The target is an antitoxin Xre/MbcA/ParS-like toxin-binding domain-containing protein from Gammaproteobacteria. The site spans helices and loops mostly near its N-terminus, with hydrophobic and acidic side chains close together.

Target sequence: MAPENPSTVLAKATMRAAFALDINEMQLARILGVDEKCLGTEIDPASWLGQRAQKLIRIYQYLSARAGNDDAGVSQWMRTSNRRFGCSPRERLQKAEGLDEVMAYLESLL

The starting binder was a 122-residue nanobody: QLQLVESGGGLVQAGGSLRLSCTASGFTAYMGWFRQGPGKEREFVASIIEFTGKLYYADSVKGRFTISRDNAKNTLYLQMNSLKSEDTAVYYCATRLFSTSGGTEPSEMRYWGKGTRVTVSS

A model of the two together, with the target as the first chain:
């Protein structure tokens, strides 16, 4: 059985979400508001970084559910300019308030 | 804090086989093998992207080398068959947290092992 400690679980889930959202490590660091060197194989769920990582995972989960678990549709949405943001969601996420803005938009669709 | 430990290198005759192992101290979604031959720059050999299972190989080893991973042990393997003298090199395990592509440049890797030497005699 794989290790089940919460910090490892969160880090793996964050990597999976970033991969499926079509963002690289540098973009992930920007989205999470940390230097790239702060990303690692464990993320403390209670930390500032961990709370932001959980928001990103929730964004992926909402998108995946809407796309019928089709990651190609998720990644396409991330890359496509969205009038609400004036840019792609991937670009919006990398800017100030990006996690909250994108999450609010997705929640407004539900 | 991620550590990579390679093993399995040695001396082998041309046409022979070796299996390299690399144990990682934590999970990453991209792992690969690189090598540095005498007087050469470090070059890509093979990689695996965990989330898709896709395997990538340098043209010079395709059909002869097989990369695989044991997720339960965080261990990467390289089965090297039909070895040639030009395969002589120090072989390095390398990784980054994840990659959206195969990632073939040494400069893109965040973590490196110390390497294991493979010598192919003619």
């Amino acid at each position: 059985m794989a290790p089940e400690n919460p910090s490892t679980v969160l880090a793996k889930a964050t990597m999976r979400a970033a991969f499926a959202l079509d963002i690289n490590e540098m973009q992930l660091a920007r989205i999470l508001g940390v230097d790239e060197k702060c990303l690692g194989t464990e993320i403390d769920p209670a930390s500032w970084l961990g709370q932001r990582a959980q928001k990103l995972i929730r964004i992926y989960q909402y998108l995946s559910a809407r796309a019928g678990n089709d990651d190609a549709g998720v990644s396409q949405w991330m890359r496509t300019s969205n009038r609400r943001f004036g840019c792609s969601p991937r670009e919006r996420l990398q800017k100030a308030e990006g996690l909250d803005e994108v999450m609010a938009y997705l929640e407004s669709l539900l | 804090q991620l550590q990579l430990v390679e093993s399995g290198g040695g001396l082998v005759q041309a046409g022979g086989s070796l299996r390299l192992s690399c144990t990682a101290s934590g999970f990453t979604a991209y792992m690969g093998w690189f090598r540095q031959g005498p007087g050469k720059e470090r070059e890509f050999v093979a990689s695996i992207i965990e989330f898709t299972g896709k395997l990538y190989y340098a043209d010079s080893v395709k059909g002869r080398f097989t990369i695989s991973r044991d997720n339960a042990k965080n261990t990467l393997y390289l089965q090297m068959n039909s070895l040639k003298s030009e395969d002589t090199a120090v072989y390095y395990c390398a990784t980054r947290l994840f990659s959206t592509s195969g990632g073939t440049e040494p400069s893109e890797m965040r973590y490196w092992g110390k390497g294991t030497r493979v010598t192919v005699s003619s």

All structures and outcomes here were computed, so every statement about binding is a prediction rather than a measurement. Numbering is sequential along each chain, with no antibody scheme.

Initially, binder Phe98 sat among target Met15, Ala18, Phe19 and Leu28, with binder Leu97 alongside. Binder Ile49, Phe51 and Thr52 gathered around target Phe19, while binder Arg96 and Arg110 formed salt bridges with target Glu25.

When Thr28Ser, Thr100Arg and Glu105Ser were applied to the binder, contact with the target was predicted to strengthen. In CDR3, Thr100 had only grazed target Phe19, Asp22 and Ile23. Arginine packed against Phe19, hydrogen-bonded to its backbone and formed a salt bridge with Asp22. Neither new serine held a contact, so the long, positive side chain was the likeliest contributor, though it was not tested alone. All three swaps were carried forward as the current lead.

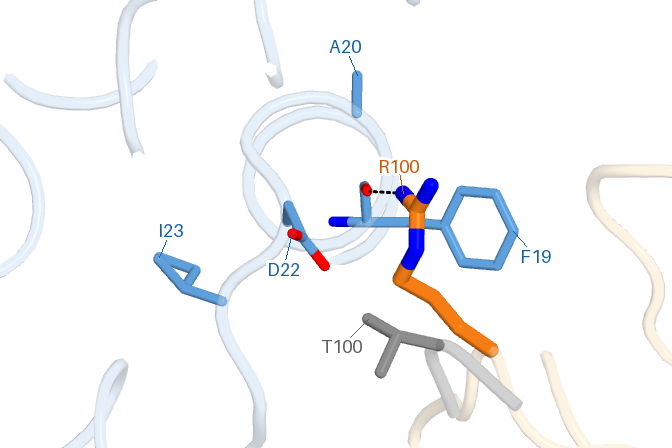
Thr100Arg near target Phe19 and Asp22, with the old side chain gray, the new one orange and target residues blue. Dashes in these pictures mark polar contacts in a single prediction; a bond that most other predictions lack is treated as absent in the text.

Carrying Arg100Ser, Gly103Ser and Ser105Glu, the modelled complex appeared far less stable than the current lead. Ser100 still touched target Phe19 but lost the hydrogen bond and the bridge to Asp22. Binder positions 103 and 105 stayed out of steady contact, which pointed to the missing arginine.

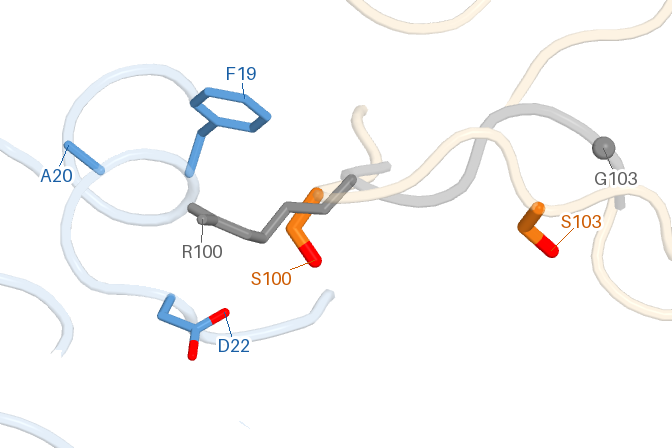
Arg100Ser and Gly103Ser, with target Phe19, Ala20 and Asp22.

For Ile49Met with Arg100Lys, the predicted call was worse. Methionine rested on target Phe19 as isoleucine had. Lysine kept the backbone hydrogen bond but not the salt bridge to target Asp22, and a new hydrogen bond from binder Arg110 to the target's Glu36 backbone apparently did not compensate. Arginine's broad guanidinium group may serve two partners more easily than lysine's single amine.

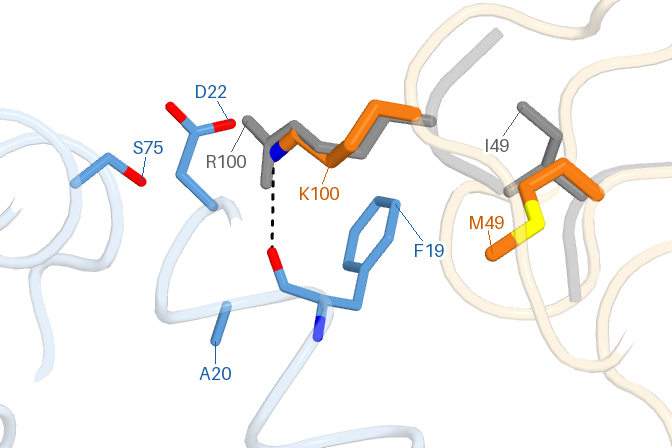
Arg100Lys and Ile49Met, with target Phe19, Asp22 and Ser75.

When Arg96His and Phe98Ala went in, binding was predicted to weaken sharply. The candidate had no reliable pose, so its contacts could not be read. Alanine presumably left the hydrophobic patch around target Met15 unfilled, while the shorter, mostly neutral histidine would be a poor partner for target Glu25.

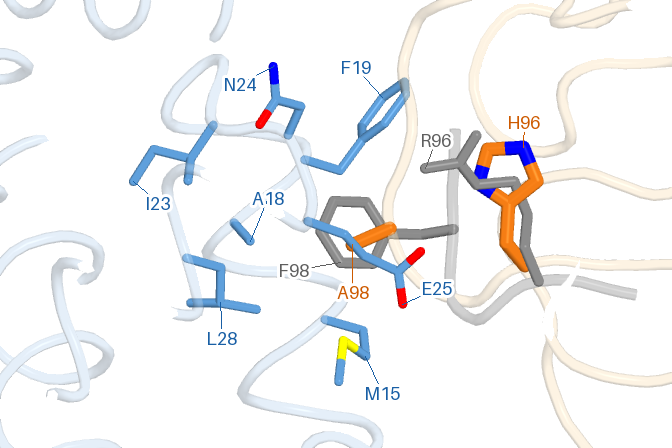
Phe98Ala and Arg96His, with target Met15, Phe19 and Glu25.

With Arg96Gln, Ser99Lys and Arg100Trp, the computed complex looked much less stable than the current lead. No dependable binding position emerged. The arginines paired with target Glu25 and Asp22 were both gone, and a lysine at 99, where serine had only brushed target Phe19, seemed no substitute.

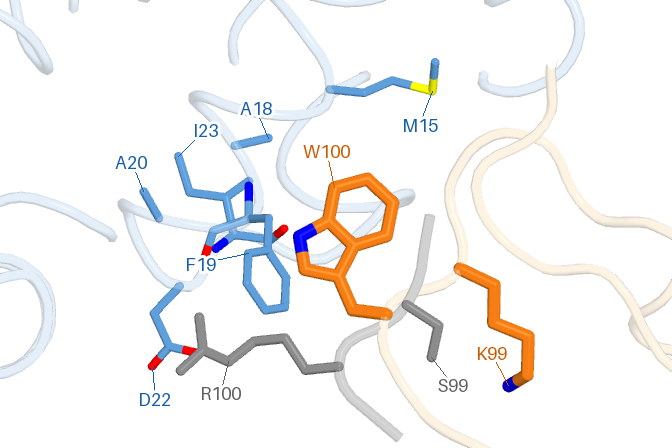
Arg100Trp and Ser99Lys, with target Phe19 and Asp22.

Arg96Gly, Phe98Val and Arg100Gln drew a prediction of far worse. This candidate gave up the same salt-bridging arginines along with the central aromatic ring, and its placement was uncertain. Valine is hydrophobic but probably too short to span phenylalanine's patch.

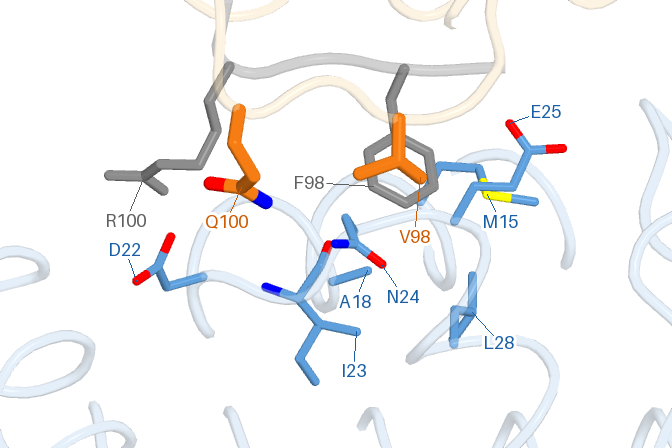
Phe98Val and Arg100Gln, with target Met15, Asp22 and Leu28.

Once Ala29Pro and Arg100Ser were applied, contact was expected to weaken. Pro29 in CDR1 packed against target Met15, but Ser100 merely skimmed target Asn24. The neighbours shifted too: binder Leu97 left target Glu25 and Leu39 for Thr41, and binder Phe98 picked up target Thr14 and Leu39. The new packing apparently fell short of replacing the lost polar bonds.

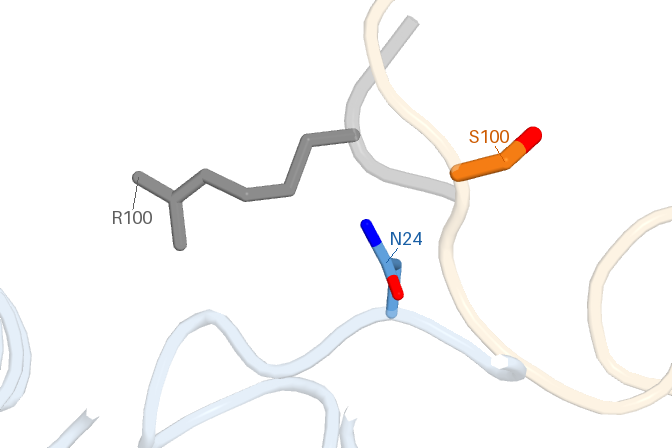
Arg100Ser near target Asn24, with the old binder laid onto the new pose.

Carrying Phe51Tyr, Phe98Gly and Ser99Phe, the complex was modelled as far less stable than the current lead. It had no trustworthy pose, suggesting that a ring at 99 could not stand in for one at 98. Binder Phe51 had lain against target Met15, Arg16 and Phe19, and the effect of adding a hydroxyl there could not be separated out.

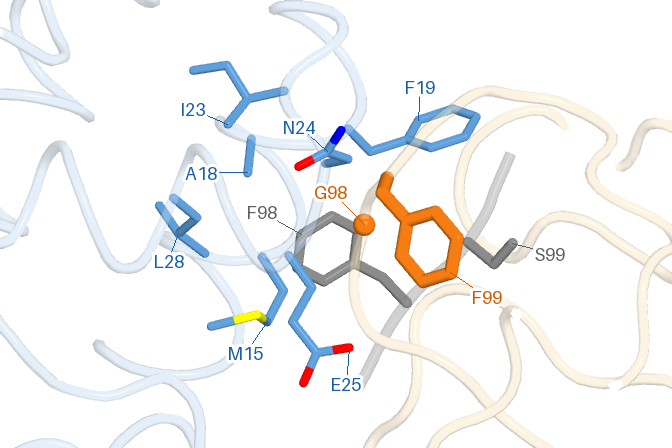
Phe98Gly and Ser99Phe, with target Met15, Ala18 and Phe19.

For Leu97Asn with Phe98Ile, the computed verdict was much worse. Leu97 had packed against target Met15, Glu25, Leu39 and Gly40, a partly greasy surface that asparagine would probably suit poorly. Isoleucine kept position 98 hydrophobic but lacked the flat ring. No convincing pose was available to check either explanation.

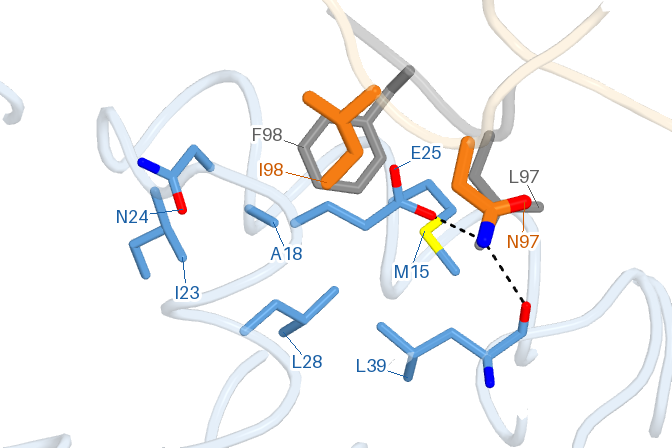
Phe98Ile and Leu97Asn, with target Met15, Leu28 and Leu39.

When Ile49Asn and Gly103Ile were introduced, binding was predicted to strengthen. Local contacts did not explain it, since Asn49 touched target Phe19 less than isoleucine had and Ile103 made no lasting contact. Elsewhere, binder Leu2 gained packing against target Thr41 and binder Arg96 gained a salt bridge to target Glu36, perhaps through a small change in seating. Both swaps joined the current lead.

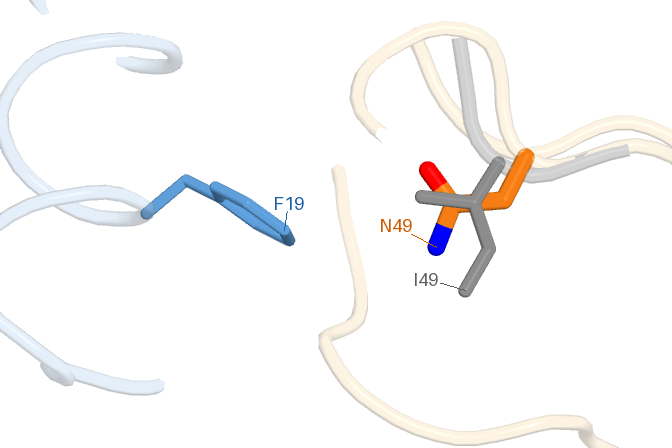
Ile49Asn beside target Phe19.

Bearing Phe51Met, Leu97Tyr and Ser99Arg, the modelled complex appeared much less stable than the current lead. Met51 kept its predecessor's partners, and Arg99 found none. Tyr97 hydrogen-bonded to the backbone of target Ala11 and Met15 but lost the backbone bond to Glu25. Although binder Ala29 gained packing against target Met15, binder Phe98 lost target Phe19 and binder Arg110 lost its salt bridge. The bulkier tyrosine may have displaced the loop.

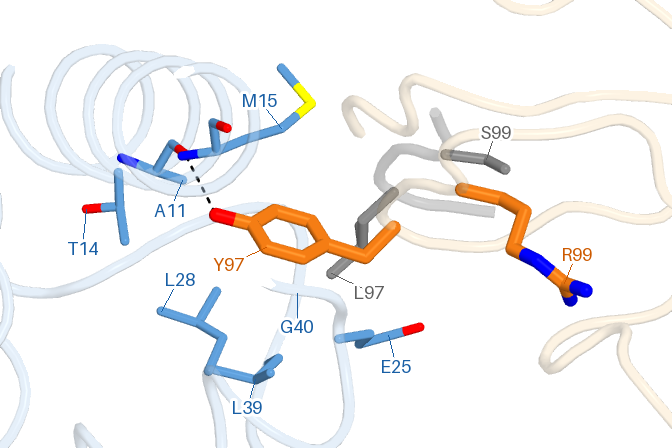
Leu97Tyr and Ser99Arg, with target Ala11, Met15 and Glu25.

Leu97Pro, Arg100Ser and Thr104Tyr received a predicted call of far worse. The binder could not be placed reliably. Proline restricts the backbone and lacks an amide hydrogen, so it may have disrupted position 97's bond to target Glu25. Target Asp22 also lost its arginine partner, whereas binder Thr104 had no steady contact to lose.

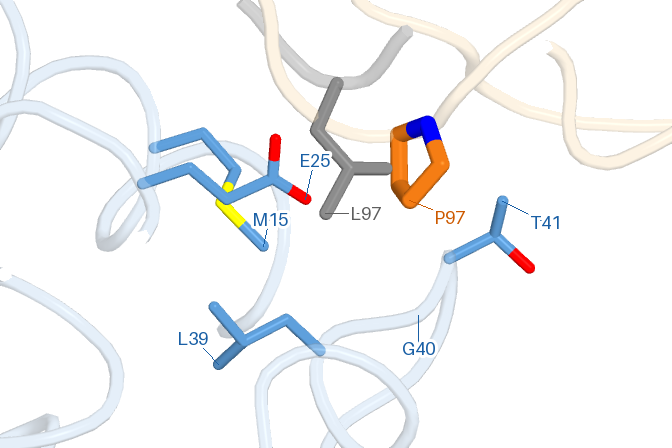
Leu97Pro, with target Met15, Glu25 and Leu39.

When Ser28Gly and Arg110Phe were applied, contact was expected to weaken greatly. No clear pose remained. Ser28 had only grazed target Thr41, so the likelier cause was replacing Arg110, a salt-bridge partner of target Glu25, with an uncharged ring.

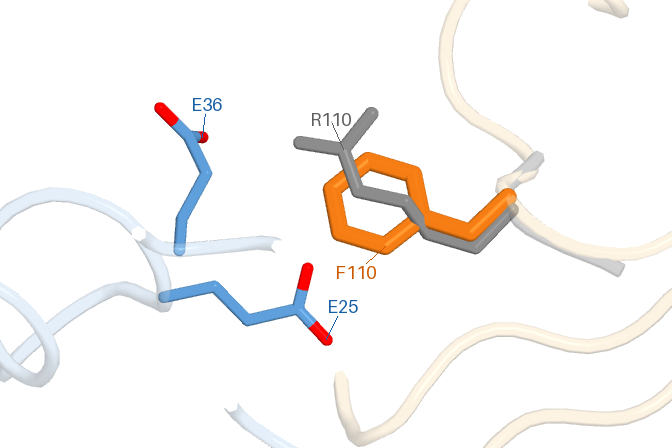
Arg110Phe, with target Glu25 and Glu36.

Carrying Gly26Asn and Arg100Glu, the computed complex appeared far less stable than the current lead. Asn26 gained a hydrogen bond to target Thr41. Glu100 still lay against target Phe19, but it lost the backbone bond and put a negative charge beside target Asp22, which likely repelled it. The bridge from binder Arg96 to target Glu36 also disappeared.

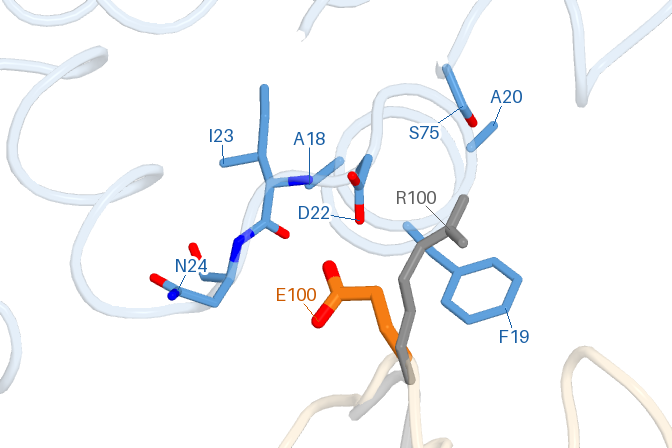
Arg100Glu, with target Phe19, Asp22 and Asn24.

For Phe98Arg with Arg100Trp, the prediction was far worse. The pose was unresolved, but the chemistry looked mismatched: a charge went where the target offered hydrophobic packing, and a neutral ring went where it offered Asp22.

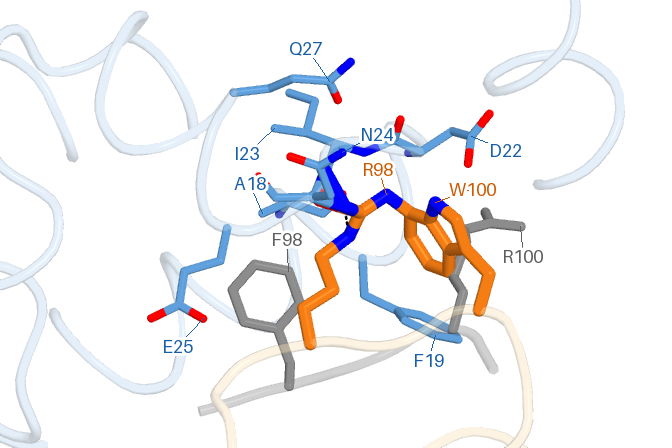
Phe98Arg and Arg100Trp, with target Phe19, Asp22 and Glu25.

With Arg100Tyr and Arg110Asn in place, binding was predicted to fall steeply. This candidate also lacked a credible pose. Both replacements can hydrogen-bond, but neither supplies the positive charge that had complemented target Asp22 and Glu25.

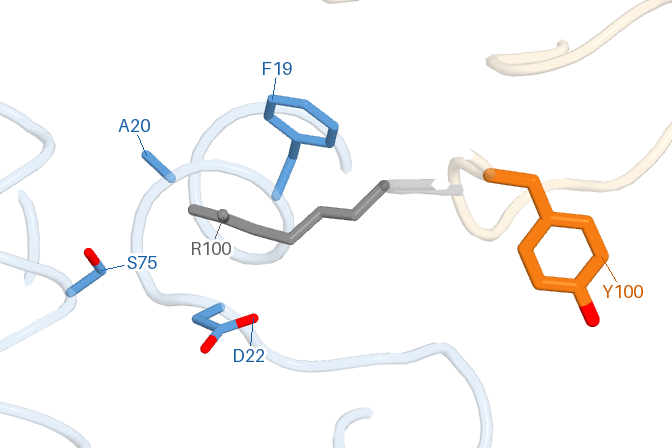
Arg100Tyr near target Phe19 and Asp22, with the variant laid onto the earlier design's pose.

The best design overall carried Thr28Ser, Ile49Asn, Thr100Arg, Gly103Ile and Glu105Ser. It was predicted to bind far better than the start, with a confidently modelled interface.

Final sequence: QLQLVESGGGLVQAGGSLRLSCTASGFSAYMGWFRQGPGKEREFVASINEFTGKLYYADSVKGRFTISRDNAKNTLYLQMNSLKSEDTAVYYCATRLFSRSGITSPSEMRYWGKGTRVTVSS

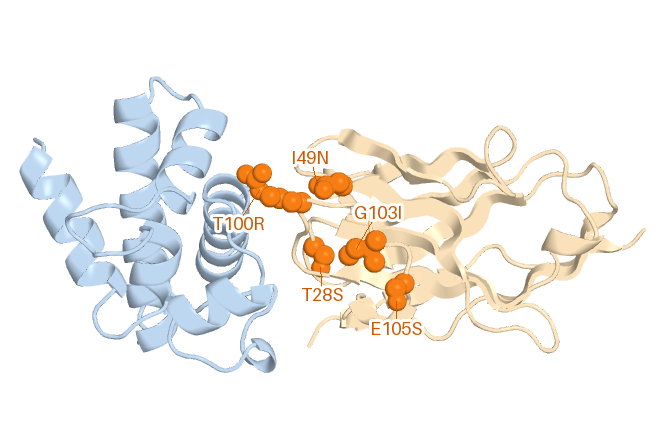
The whole final complex, with the target pale blue, the binder pale orange and side chains that differ from the start as orange spheres.

The predictions favored a hydrophobic centre flanked by arginines. Binder Leu97 and Phe98 covered the surface around target Met15, Phe19, Leu28 and Leu39, supported by binder Phe27, Phe51 and Thr52. Binder Arg96 paired with target Glu25 and Glu36, Arg110 with target Glu25, and Arg100 with target Asp22 and the Phe19 backbone.

Because swaps came in groups, each position's importance remained an inference. The pattern favored keeping leucine at 97, phenylalanine at 98 and arginine at 96, 100 and 110. It argued against shrinking or charging 98, putting a polar, bulky or backbone-restricting residue at 97, neutralizing those arginines, or placing an acid beside target Asp22.